# Recognizing an Acidic and Nonpolar Surface on a Chironomus SCP2 Domain

A surface that mixes carboxylates with hydrocarbon poses a double problem. Its charged groups need polar partners to replace the water they lose, while its nonpolar groups need close-fitting cover. The site considered here, on an SCP2 domain-containing protein from Chironomus, combines both across helices, strands and loops. The binder is an antibody Fv.

Target sequence: MGLISEAEAFPKIQARLDKVDPNNQKVVHVFKLKIQQNGAIVKTMMLDLVKIKFYEGDEEAECTLVLDDALLNDIVFKRTDGMEELKDGRLVVEGNVELLMKLKEALSGPPPS

Starting Fv: VH: QVQLVQSGAEVKKPGASVKVSCKASGYTFTSYYMHWVRQAPGQGLEWIGKIFPGNGRTHFNQKFEDRATLTVDRSTSTVYMELSSLRSEDTAVYYCAKFGNTKKDYWGQGTTVTVSS VL: DIQMTQSPSSLSASVGDRVTITCRTSGNILVFLAWYQQKPGKAPKLLIYNANRLADAVPSRFSGSGSGTDYTLTISSLQPEDFATYYCQHLYSPPYTFGGGTKVEIK

Predicted complex (target, then binder):
């Protein structure tokens, strides 16, 4: 009963974090991802760009995204930029939305070969 | 339950300063922006600025940037808004508020500031 | 700075009427628009966030729509407690400006 994003997007997010230079870091904020399956939150992940860590947890964050598992995967692999999903409610952003573009950059990597 | 309690009404002369407090309870104070909004008598709502108590970062409406100061005391969960060089057009009700792209907002009771000679 | 143009500035309506209020923005705010109700002597109360999402404890006769630069608040069947002033606000980027307000009065 695994998440698609757990197998695909999570390793890509972690690989990007492993390459972050803490002395030249442009995004220094804490984000939360509430990942849904069938309308229910099934996993909550912290993307802590202050500590440069990606882990399962439900701590306080400046910006929270609520989205389906497949959508998280599609955003990380740049199959969508999330704008249509914002309009129709498949992507919900709470808190400081100024950070949304910064989050997309932190989650995104090159498309798979 | 989230509660925002503001300091009492103020009467000031032009050129003075005013400092309004907003004590927060019922949530993690350092994790959410606190906003300040004012409303002059018979007028609409005007956004002044915001502060993130976790790190003290502020953003201001440019109109207020040279006169407004926002600070926090984390030990008392209190935000302060100071407005200097007061003018008669600064007469308003000043609100602190917790809002921002979420299903529930919370507003202080408002603080009336009257600026008159 | 993103300007908010709210219309009409006032309207008169009867209980049971459908009421529509519009808010136009000078720049794209995606969906990050809130609607508030304010009664005299009281702080504003959130009705709608993210353009079309109902806030806690708000009756379903209130609805919001729009994206980009054009937004609408609809009250499907006006009730006596709905006579108030309504404001839009964007929450896209500072400054978080408000619309000028719409006063809804008893006809």
């Amino acid at each position: 009963m695994g998440l698609i994003s757990e197998a695909e997007a999570f390793p890509k997010i972690q690989a990007r974090l492993d390459k972050v230079d803490p002395n030249n870091q442009k995004v220094v904020h804490v984000f939360k991802l509430k990942i849904q399956q069938n309308g229910a939150i099934v996993k909550t992940m912290m993307l802590d760009l202050v500590k440069i860590k990606f882990y399962e947890g439900d701590e306080e964050a400046e910006c929270t995204l609520v989205l389906d598992d497949a959508l998280l995967n599609d955003i990380v692999f740049k199959r969508t930029d999330g704008m249509e999903e914002l309009k129709d409610g498949r992507l919900v952003v709470e808190g400081n939305v100024e950070l949304l573009m910064k989050l997309k950059e932190a989650l995104s990597g090159p498309p798979p070969s | 339950q989230v509660q925002l309690v503001q300091s009492g009404a103020e009467v000031k002369k032009p050129g003075a300063s005013v400092k309004v407090s907003c004590k927060a309870s019922g949530y993690t104070f350092t994790s959410y922006y606190m906003h300040w909004v004012r409303q002059a008598p018979g007028q609409g709502l005007e956004w002044i600025g915001k502060i993130f108590p976790g790190n003290g970062r502020t953003h201001f409406n440019q109109k207020f940037e040279d006169r407004a100061t926002l600070t926090v005391d984390r030990s008392t969960s209190t935000v302060y808004m100071e407005l200097s060089s007061l003018r008669s057009e600064d007469t308003a009700v000043y609100y602190c508020a917790k809002f921002g792209n979420t299903k529930k907002d919370y507003w202080g009771q408002g603080t009336t500031v009257t600026v008159s000679s | 700075d993103i300007q908010m143009t709210q219309s009409p500035s006032s309207l008169s309506a009867s209980v049971g009427d459908r009421v529509t209020i519009t808010c136009r923005t000078s720049g794209n705010i995606l969906v990050f628009l809130a609607w508030y109700q304010q009664k005299p002597g009281k702080a504003p109360k959130l009705l709608i966030y993210n353009a079309n999402r109902l806030a806690d404890a708000v009756p379903s006769r209130f609805s919001g729509s729009g994206s980009g630069t054009d937004y609408t608040l609809t009250i499907s069947s006006l009730q006596p407690e709905d006579f108030a002033t309504y404001y839009c606000q964007h929450l896209y980027s500072p400054p978080y400006t408000f619309g000028g307000g719409t006063k809804v009065e008893i006809k």

All structures and outcomes come from computation, not from experiment. Numbering runs sequentially along each chain. Binder residues carry the prefix VH or VL, and unprefixed residues belong to the target.

Initially, the VH loops meet Glu60, Glu62 and the Gly95 region, VL covers Leu86, Val92, Val93 and Val97, and both chains reach Glu98. Each candidate is built from and compared with the baseline, the best design so far.

## 1. VH H59R/VL Y96N

Against the baseline, H59R/Y96N is predicted to leave the Fv a much poorer binder. VH His59 in CDR-H2 has no lasting target contact, whereas VL Tyr96 in CDR-L3 hydrogen-bonds to Glu98. The mutant cannot be placed reliably on the target. Asparagine may lack the ring's reach and bulk, although the added arginine could also be responsible.

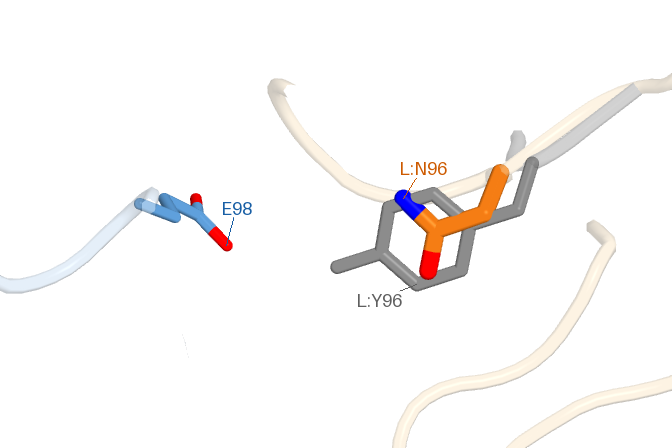
VL Y96N near Glu98, with the old side chain gray, the new one orange and the target blue. Throughout, dashed lines are the polar contacts of just the one model drawn; a bond that most other predictions lack is treated as absent in the text.

## 2. VH N101I

According to the prediction, N101I makes the Fv far worse at holding the target. VH Asn101 in CDR-H3 hydrogen-bonds to the Gly95 backbone and rests against Val97. With isoleucine, no dependable binding mode emerges. A branched hydrocarbon cannot replace the amide's hydrogen bond, which suggests that this position needs a polar partner for the target's main chain.

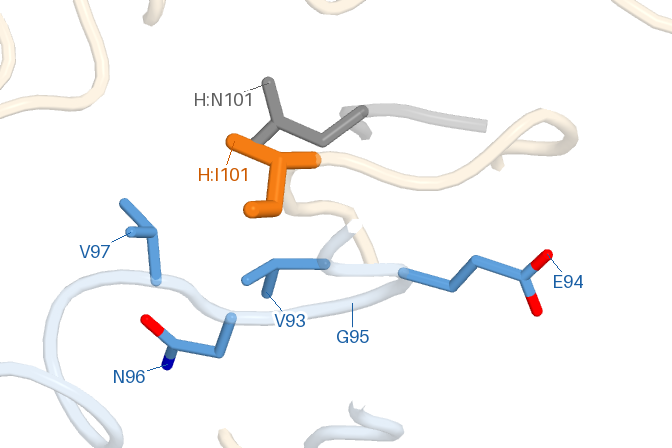
VH N101I beside the target segment from Val93 to Val97.

## 3. VH S31T/VL P94R

The S31T/P94R variant is expected to bind much more weakly than the baseline. VH Ser31 in CDR-H1 lies against Glu60, and VL Pro94 in CDR-L3 against Glu98. Arginine might seem a natural partner for glutamate, yet the mutant's position on the target is uncertain. Both replacements add bulk, but the contacts do not establish a cause.

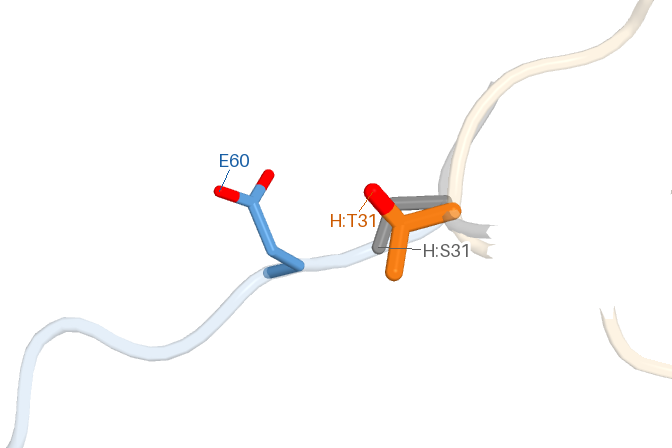
VH S31T near Glu60, with the variant superimposed on the earlier design's pose.

## 4. VH G100H/VL V31D

When G100H/V31D is modeled, the complex is strongly destabilized. VH Gly100 in CDR-H3 shares a main-chain hydrogen bond with Gly95, and VL Val31 in CDR-L1 contacts Leu86 and Lys87. No convincing arrangement remains. Histidine may disturb the close backbone approach, and aspartate may suit the leucine poorly despite the neighboring lysine.

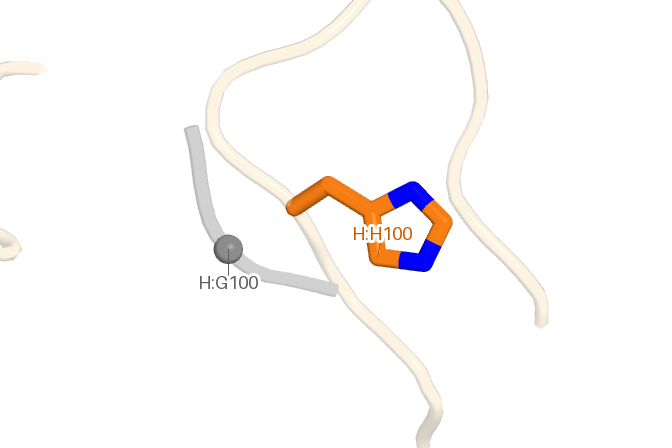
VH G100H superimposed on the earlier design's pose, with no target residue close enough to be drawn.

## 5. VH Y32G/VL R53E

Y32G/R53E is predicted to yield a far poorer binder, with no well-defined orientation. Glycine removes the CDR-H1 ring of VH Tyr32, which touches and hydrogen-bonds to Glu60. In CDR-L2, glutamate reverses the charge of VL Arg53, which lies against Val92. Lost contact and repulsion from an acidic surface are both plausible causes.

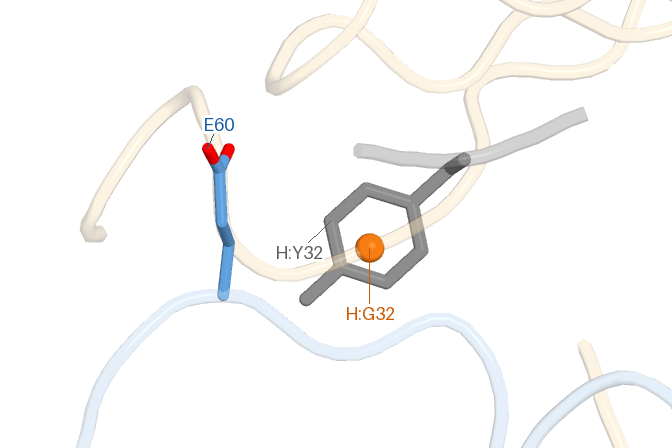
VH Y32G near Glu60.

## 6. VH G100K/VL V31E

By prediction, G100K/V31E leaves the Fv much less able to hold the target. The original residues again supply the Gly95 backbone bond and the contacts with Leu86 and Lys87, and again the mutant finds no trustworthy placement. Charges nominally complementary to the surroundings seem insufficient here, though the two mutations cannot be judged separately.

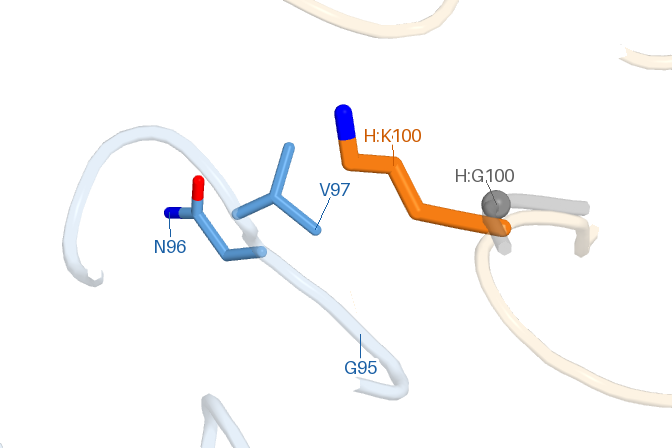
VH G100K near Gly95, Asn96 and Val97, superimposed on the earlier design's pose.

## 7. VL P94S

The P94S variant is expected to bind much more strongly than the baseline. Where proline merely touches Glu98, VL Ser94 hydrogen-bonds to it through the main chain. Proline has no backbone NH, so supplying this donor is a likely source of the gain.

The VH contacts also rearrange. VH Thr30 takes over Glu60 from VH Thr28 and VH Tyr32, and VH Tyr33 gains a hydrogen bond to Glu62. This candidate becomes the baseline.

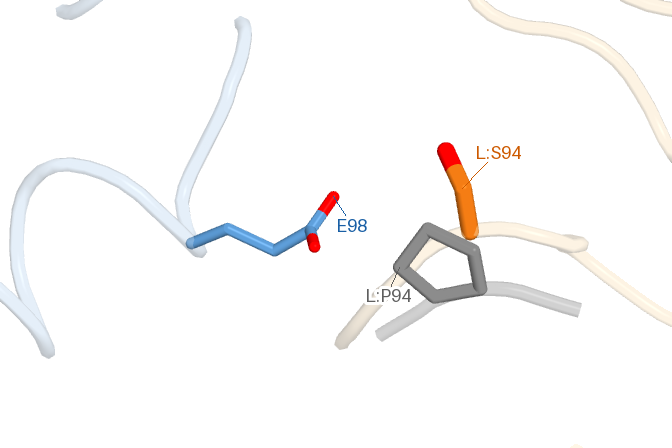
VL P94S near Glu98.

## 8. VH Y32H

When Y32H is modeled, the complex is destabilized. In this baseline VH Tyr32 has no persistent target contact, and histidine acquires none. A contact between VL Ser93 and Glu98 disappears elsewhere, hinting at an indirect effect that the local contacts do not explain.

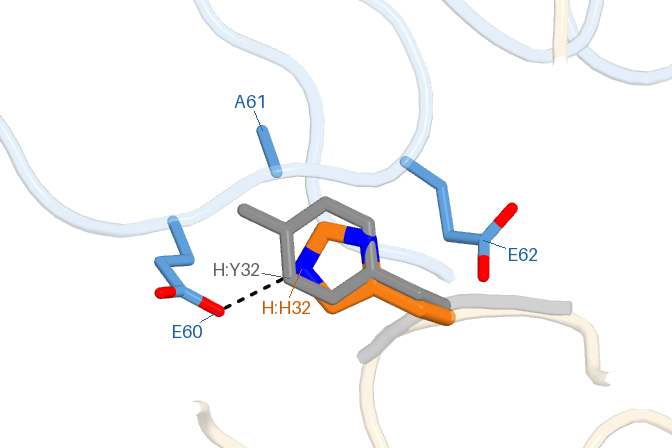
VH Y32H near Glu60, Ala61 and Glu62, with the old binder superimposed on the new pose.

## 9. VH Y33F/VL V31I

Against the baseline, Y33F/V31I is predicted to give a much poorer binder. VH Tyr33 in CDR-H1 contacts Glu62 and Asn96 and hydrogen-bonds to the former. Phenylalanine keeps the bulky ring without its hydroxyl, while isoleucine enlarges VL Val31 beside Leu86 and Lys87. Conservative as both mutations look, no reliable complex results, and either could be the cause.

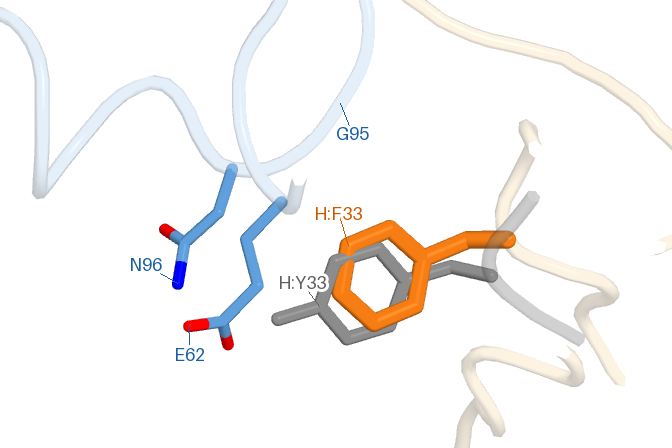
VH Y33F near Glu62, Gly95 and Asn96.

## 10. VH F52H/VL Y96F

According to the prediction, F52H/Y96F makes the Fv better at holding the target. In CDR-H2, VH Phe52 lies against Glu60, Ala61 and Glu62, whereas histidine hydrogen-bonds to Glu62. VL Tyr96 by now only grazes Asn96 and Glu98, whereas phenylalanine settles against Glu98.

Elsewhere, VH Lys50 regains its salt bridge to Glu98, VH Asn101 adds a main-chain bond to Gly95, and VH Thr28 replaces VH Thr30 at Glu60. VH Tyr33 loses its bond to Glu62. Each new ring plausibly suits its neighbor better, but neither can take sole credit. Both enter the baseline.

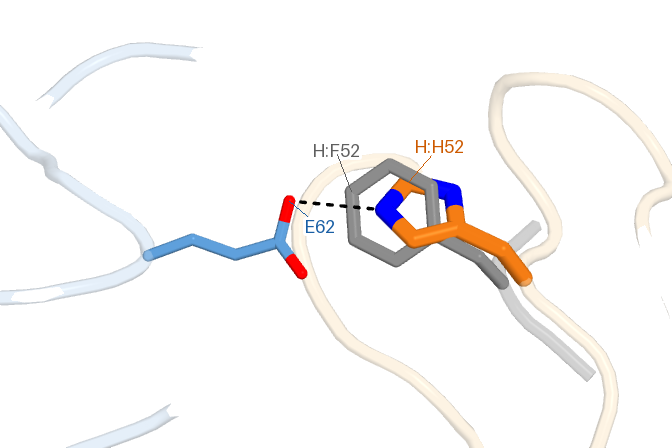
VH F52H near Glu62, with the old binder superimposed on the new pose.

## 11. VH T28W/Y33R

The T28W/Y33R variant is expected to bind far more weakly than the baseline. VH Thr28 in CDR-H1 hydrogen-bonds to Glu60, while VH Tyr33 only brushes Glu62 and Asn96. The mutant's binding mode is unresolved. Trading a small hydroxyl for an indole may forfeit the Glu60 bond, and arginine may be difficult to accommodate.

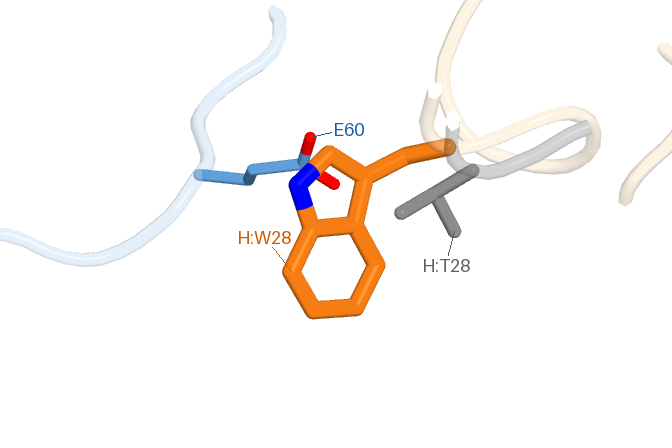
VH T28W near Glu60, superimposed on the earlier design's pose.

## 12. VL S94W

When S94W is modeled, the complex loses stability. In the present baseline, VL Ser94 hydrogen-bonds to Glu98 through both backbone and side chain. Tryptophan preserves only the backbone bond, suggesting that the small hydroxyl contributes in its own right.

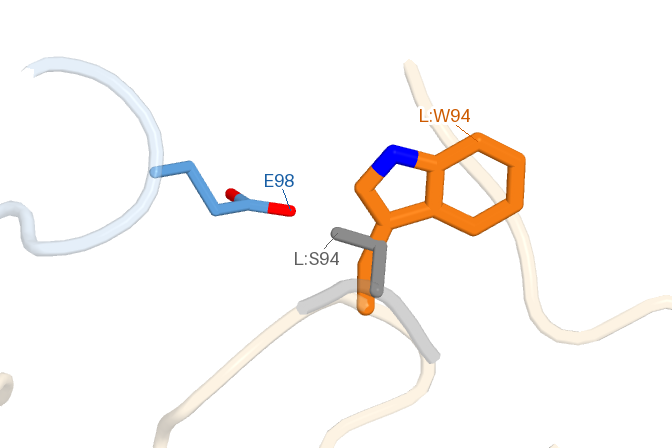
VL S94W near Glu98.

## 13. VH Y32H

On the current baseline, Y32H is predicted to leave the Fv a much poorer binder. VH Tyr32 now rests against Glu60 and Glu62, while histidine makes only glancing contact with Glu60 and Ala61. VH His52 gains contact with Glu62, but the framework residue VL Ser67 loses Lys87. In these surroundings, the smaller ring apparently gives up contact without earning a hydrogen bond.

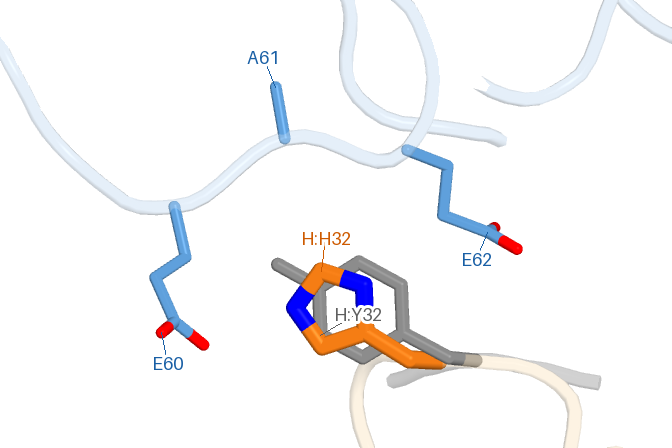
VH Y32H near Glu60, Ala61 and Glu62.

## 14. VH G100N/VL S94L

The prediction has G100N/S94L holding the target less well. VL Leu94 touches Glu98 but loses both of serine's hydrogen bonds. VH Asn100 keeps the main-chain bond to Gly95 and adds contact there, yet the side chain of VH Asn101 shifts from Gly95 to the Val93 backbone, and VH Thr102 leaves Glu94. A new bond from VH Ser31 to Glu60 seemingly cannot offset these changes.

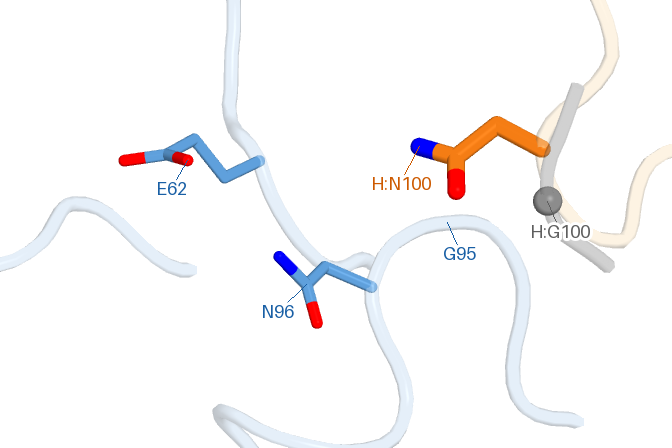
VH G100N near Glu62, Gly95 and Asn96.

## 15. VH Y32H/Y33L

The Y32H/Y33L variant is predicted to bind more strongly than the baseline. VH His32 now hydrogen-bonds to Glu60, replacing tyrosine's contacts with Glu60 and Glu62. VH Leu33 only skims Asn96, where tyrosine skimmed Glu62 as well, and VH His52 gains contact with Glu62.

Because Y32H alone fares badly on this same baseline, the gain depends on Y33L, either by itself or through the pairing. Leucine may give the neighboring histidines room to settle. Both mutations are carried forward.

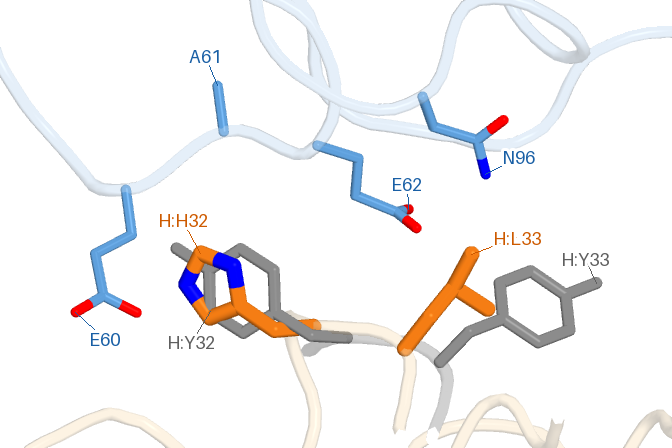
VH Y32H/Y33L near Glu60, Ala61, Glu62 and Asn96.

## 16. VH N55D/VL S93H

Modeling N55D/S93H gives a less stable complex. VH residue 55 in CDR-H2 stays at the fringe of His29, and VL residue 93 in CDR-L3 stays against Glu98. VL Tyr92 gains contact with Met101, while VL Leu30 loses Leu86. The contacts offer no clear explanation, although extra negative charge may be unwelcome near this acidic site.

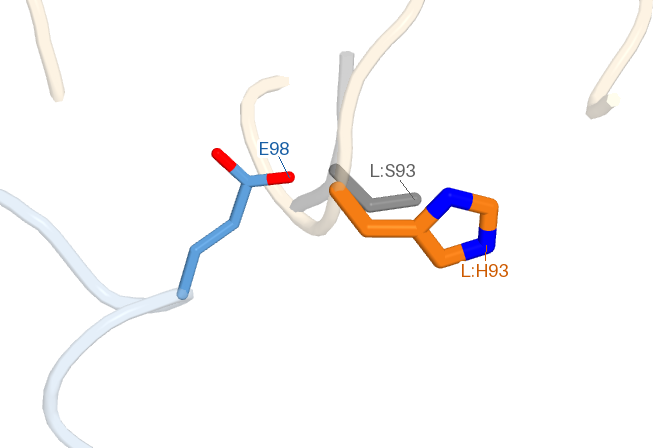
VL S93H near Glu98.

## 17. VH H52Y

Against the baseline, H52Y is predicted to produce a far poorer binder. Tyrosine, like histidine, touches and hydrogen-bonds to Glu62, but VL Leu30 loses contact with Leu86. The longer side chain may keep its bond at the cost of shifting the Fv, though so small a change in contacts hardly accounts for the size of the effect.

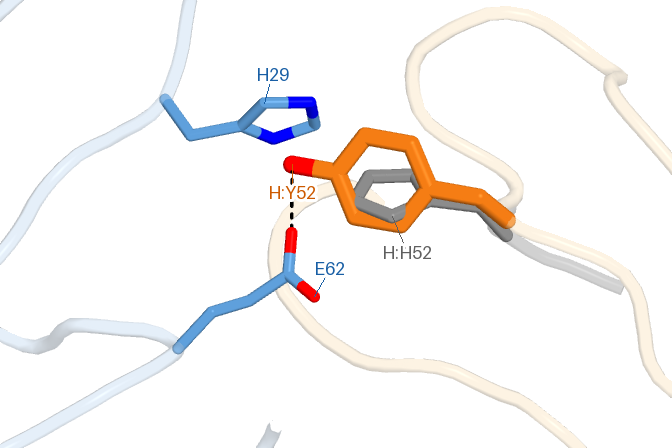
VH H52Y near His29 and Glu62.

## 18. VH N101G/VL Y49V

According to the prediction, N101G/Y49V makes the Fv much worse at holding the target. VH Asn101 grips Gly95 through main-chain and side-chain hydrogen bonds, whereas glycine only grazes Val93, Glu94 and Gly95. In the framework, valine gives up the marginal contact of VL Tyr49 with Glu94. VL Arg53 gains a salt bridge to Glu94, but this is not enough. Given the N101I result, loss of the asparagine is the likelier cause.

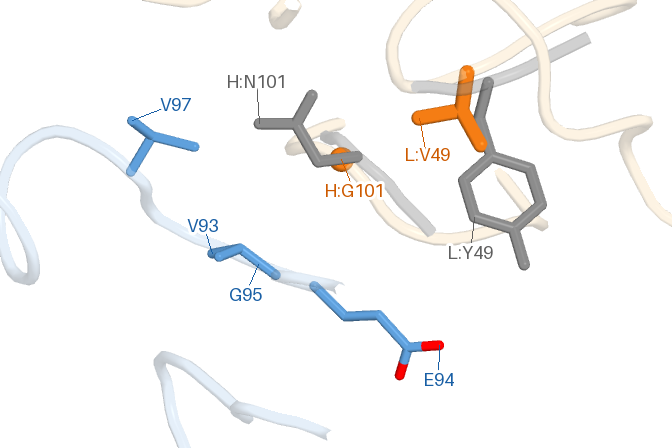
VH N101G/VL Y49V near Val93, Glu94, Gly95 and Val97.

## The resulting Fv

Candidate 15 is the best overall, combining VH Y32H/Y33L/F52H with VL P94S/Y96F. Its interface is modeled with confidence, and it is predicted to bind far better than the starting Fv.

Final Fv: VH: QVQLVQSGAEVKKPGASVKVSCKASGYTFTSHLMHWVRQAPGQGLEWIGKIHPGNGRTHFNQKFEDRATLTVDRSTSTVYMELSSLRSEDTAVYYCAKFGNTKKDYWGQGTTVTVSS VL: DIQMTQSPSSLSASVGDRVTITCRTSGNILVFLAWYQQKPGKAPKLLIYNANRLADAVPSRFSGSGSGTDYTLTISSLQPEDFATYYCQHLYSSPFTFGGGTKVEIK

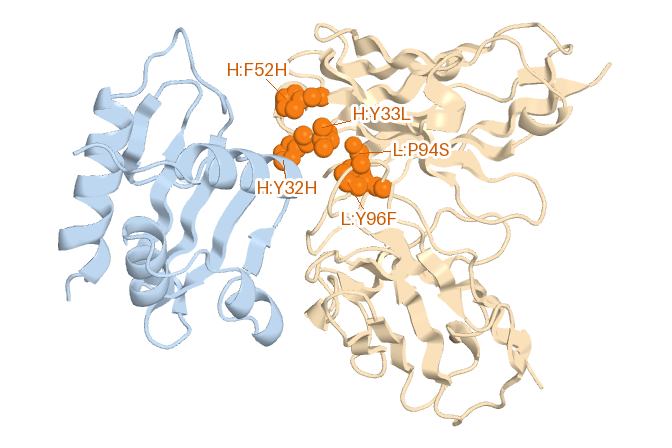
The final complex, with the target pale blue, the binder pale orange and side chains that differ from the start shown as orange spheres.

## What this target asks of a binder

The predictions favor compact hydrogen-bonding groups at the glutamates. VH Thr28 and VH His32 serve Glu60, the latter favored only alongside VH Leu33, and VH His52 serves Glu62. Glu98 takes a salt bridge from VH Lys50, backbone and hydroxyl bonds from VL Ser94, and contact from the ring of VL Phe96.

At Gly95, the models favor the close main-chain approach of VH Gly100 and the amide of VH Asn101. Nonpolar VL Leu30, Val31 and Phe32 cover Leu86, with the phenylalanine extending to Val93 and Val97. VL Asn50 bonds to the Val93 backbone, and VL Arg53 rests against Val92.

Single mutations argue against proline or tryptophan at VL 94, tyrosine at VH 52, isoleucine at VH 101, and histidine at VH 32 beside VH Tyr33. Paired mutations argue more tentatively against enlarging VH Gly100 or adding acidic residues. Overall, the predictions favor well-placed hydrogen bonds over added bulk or charge.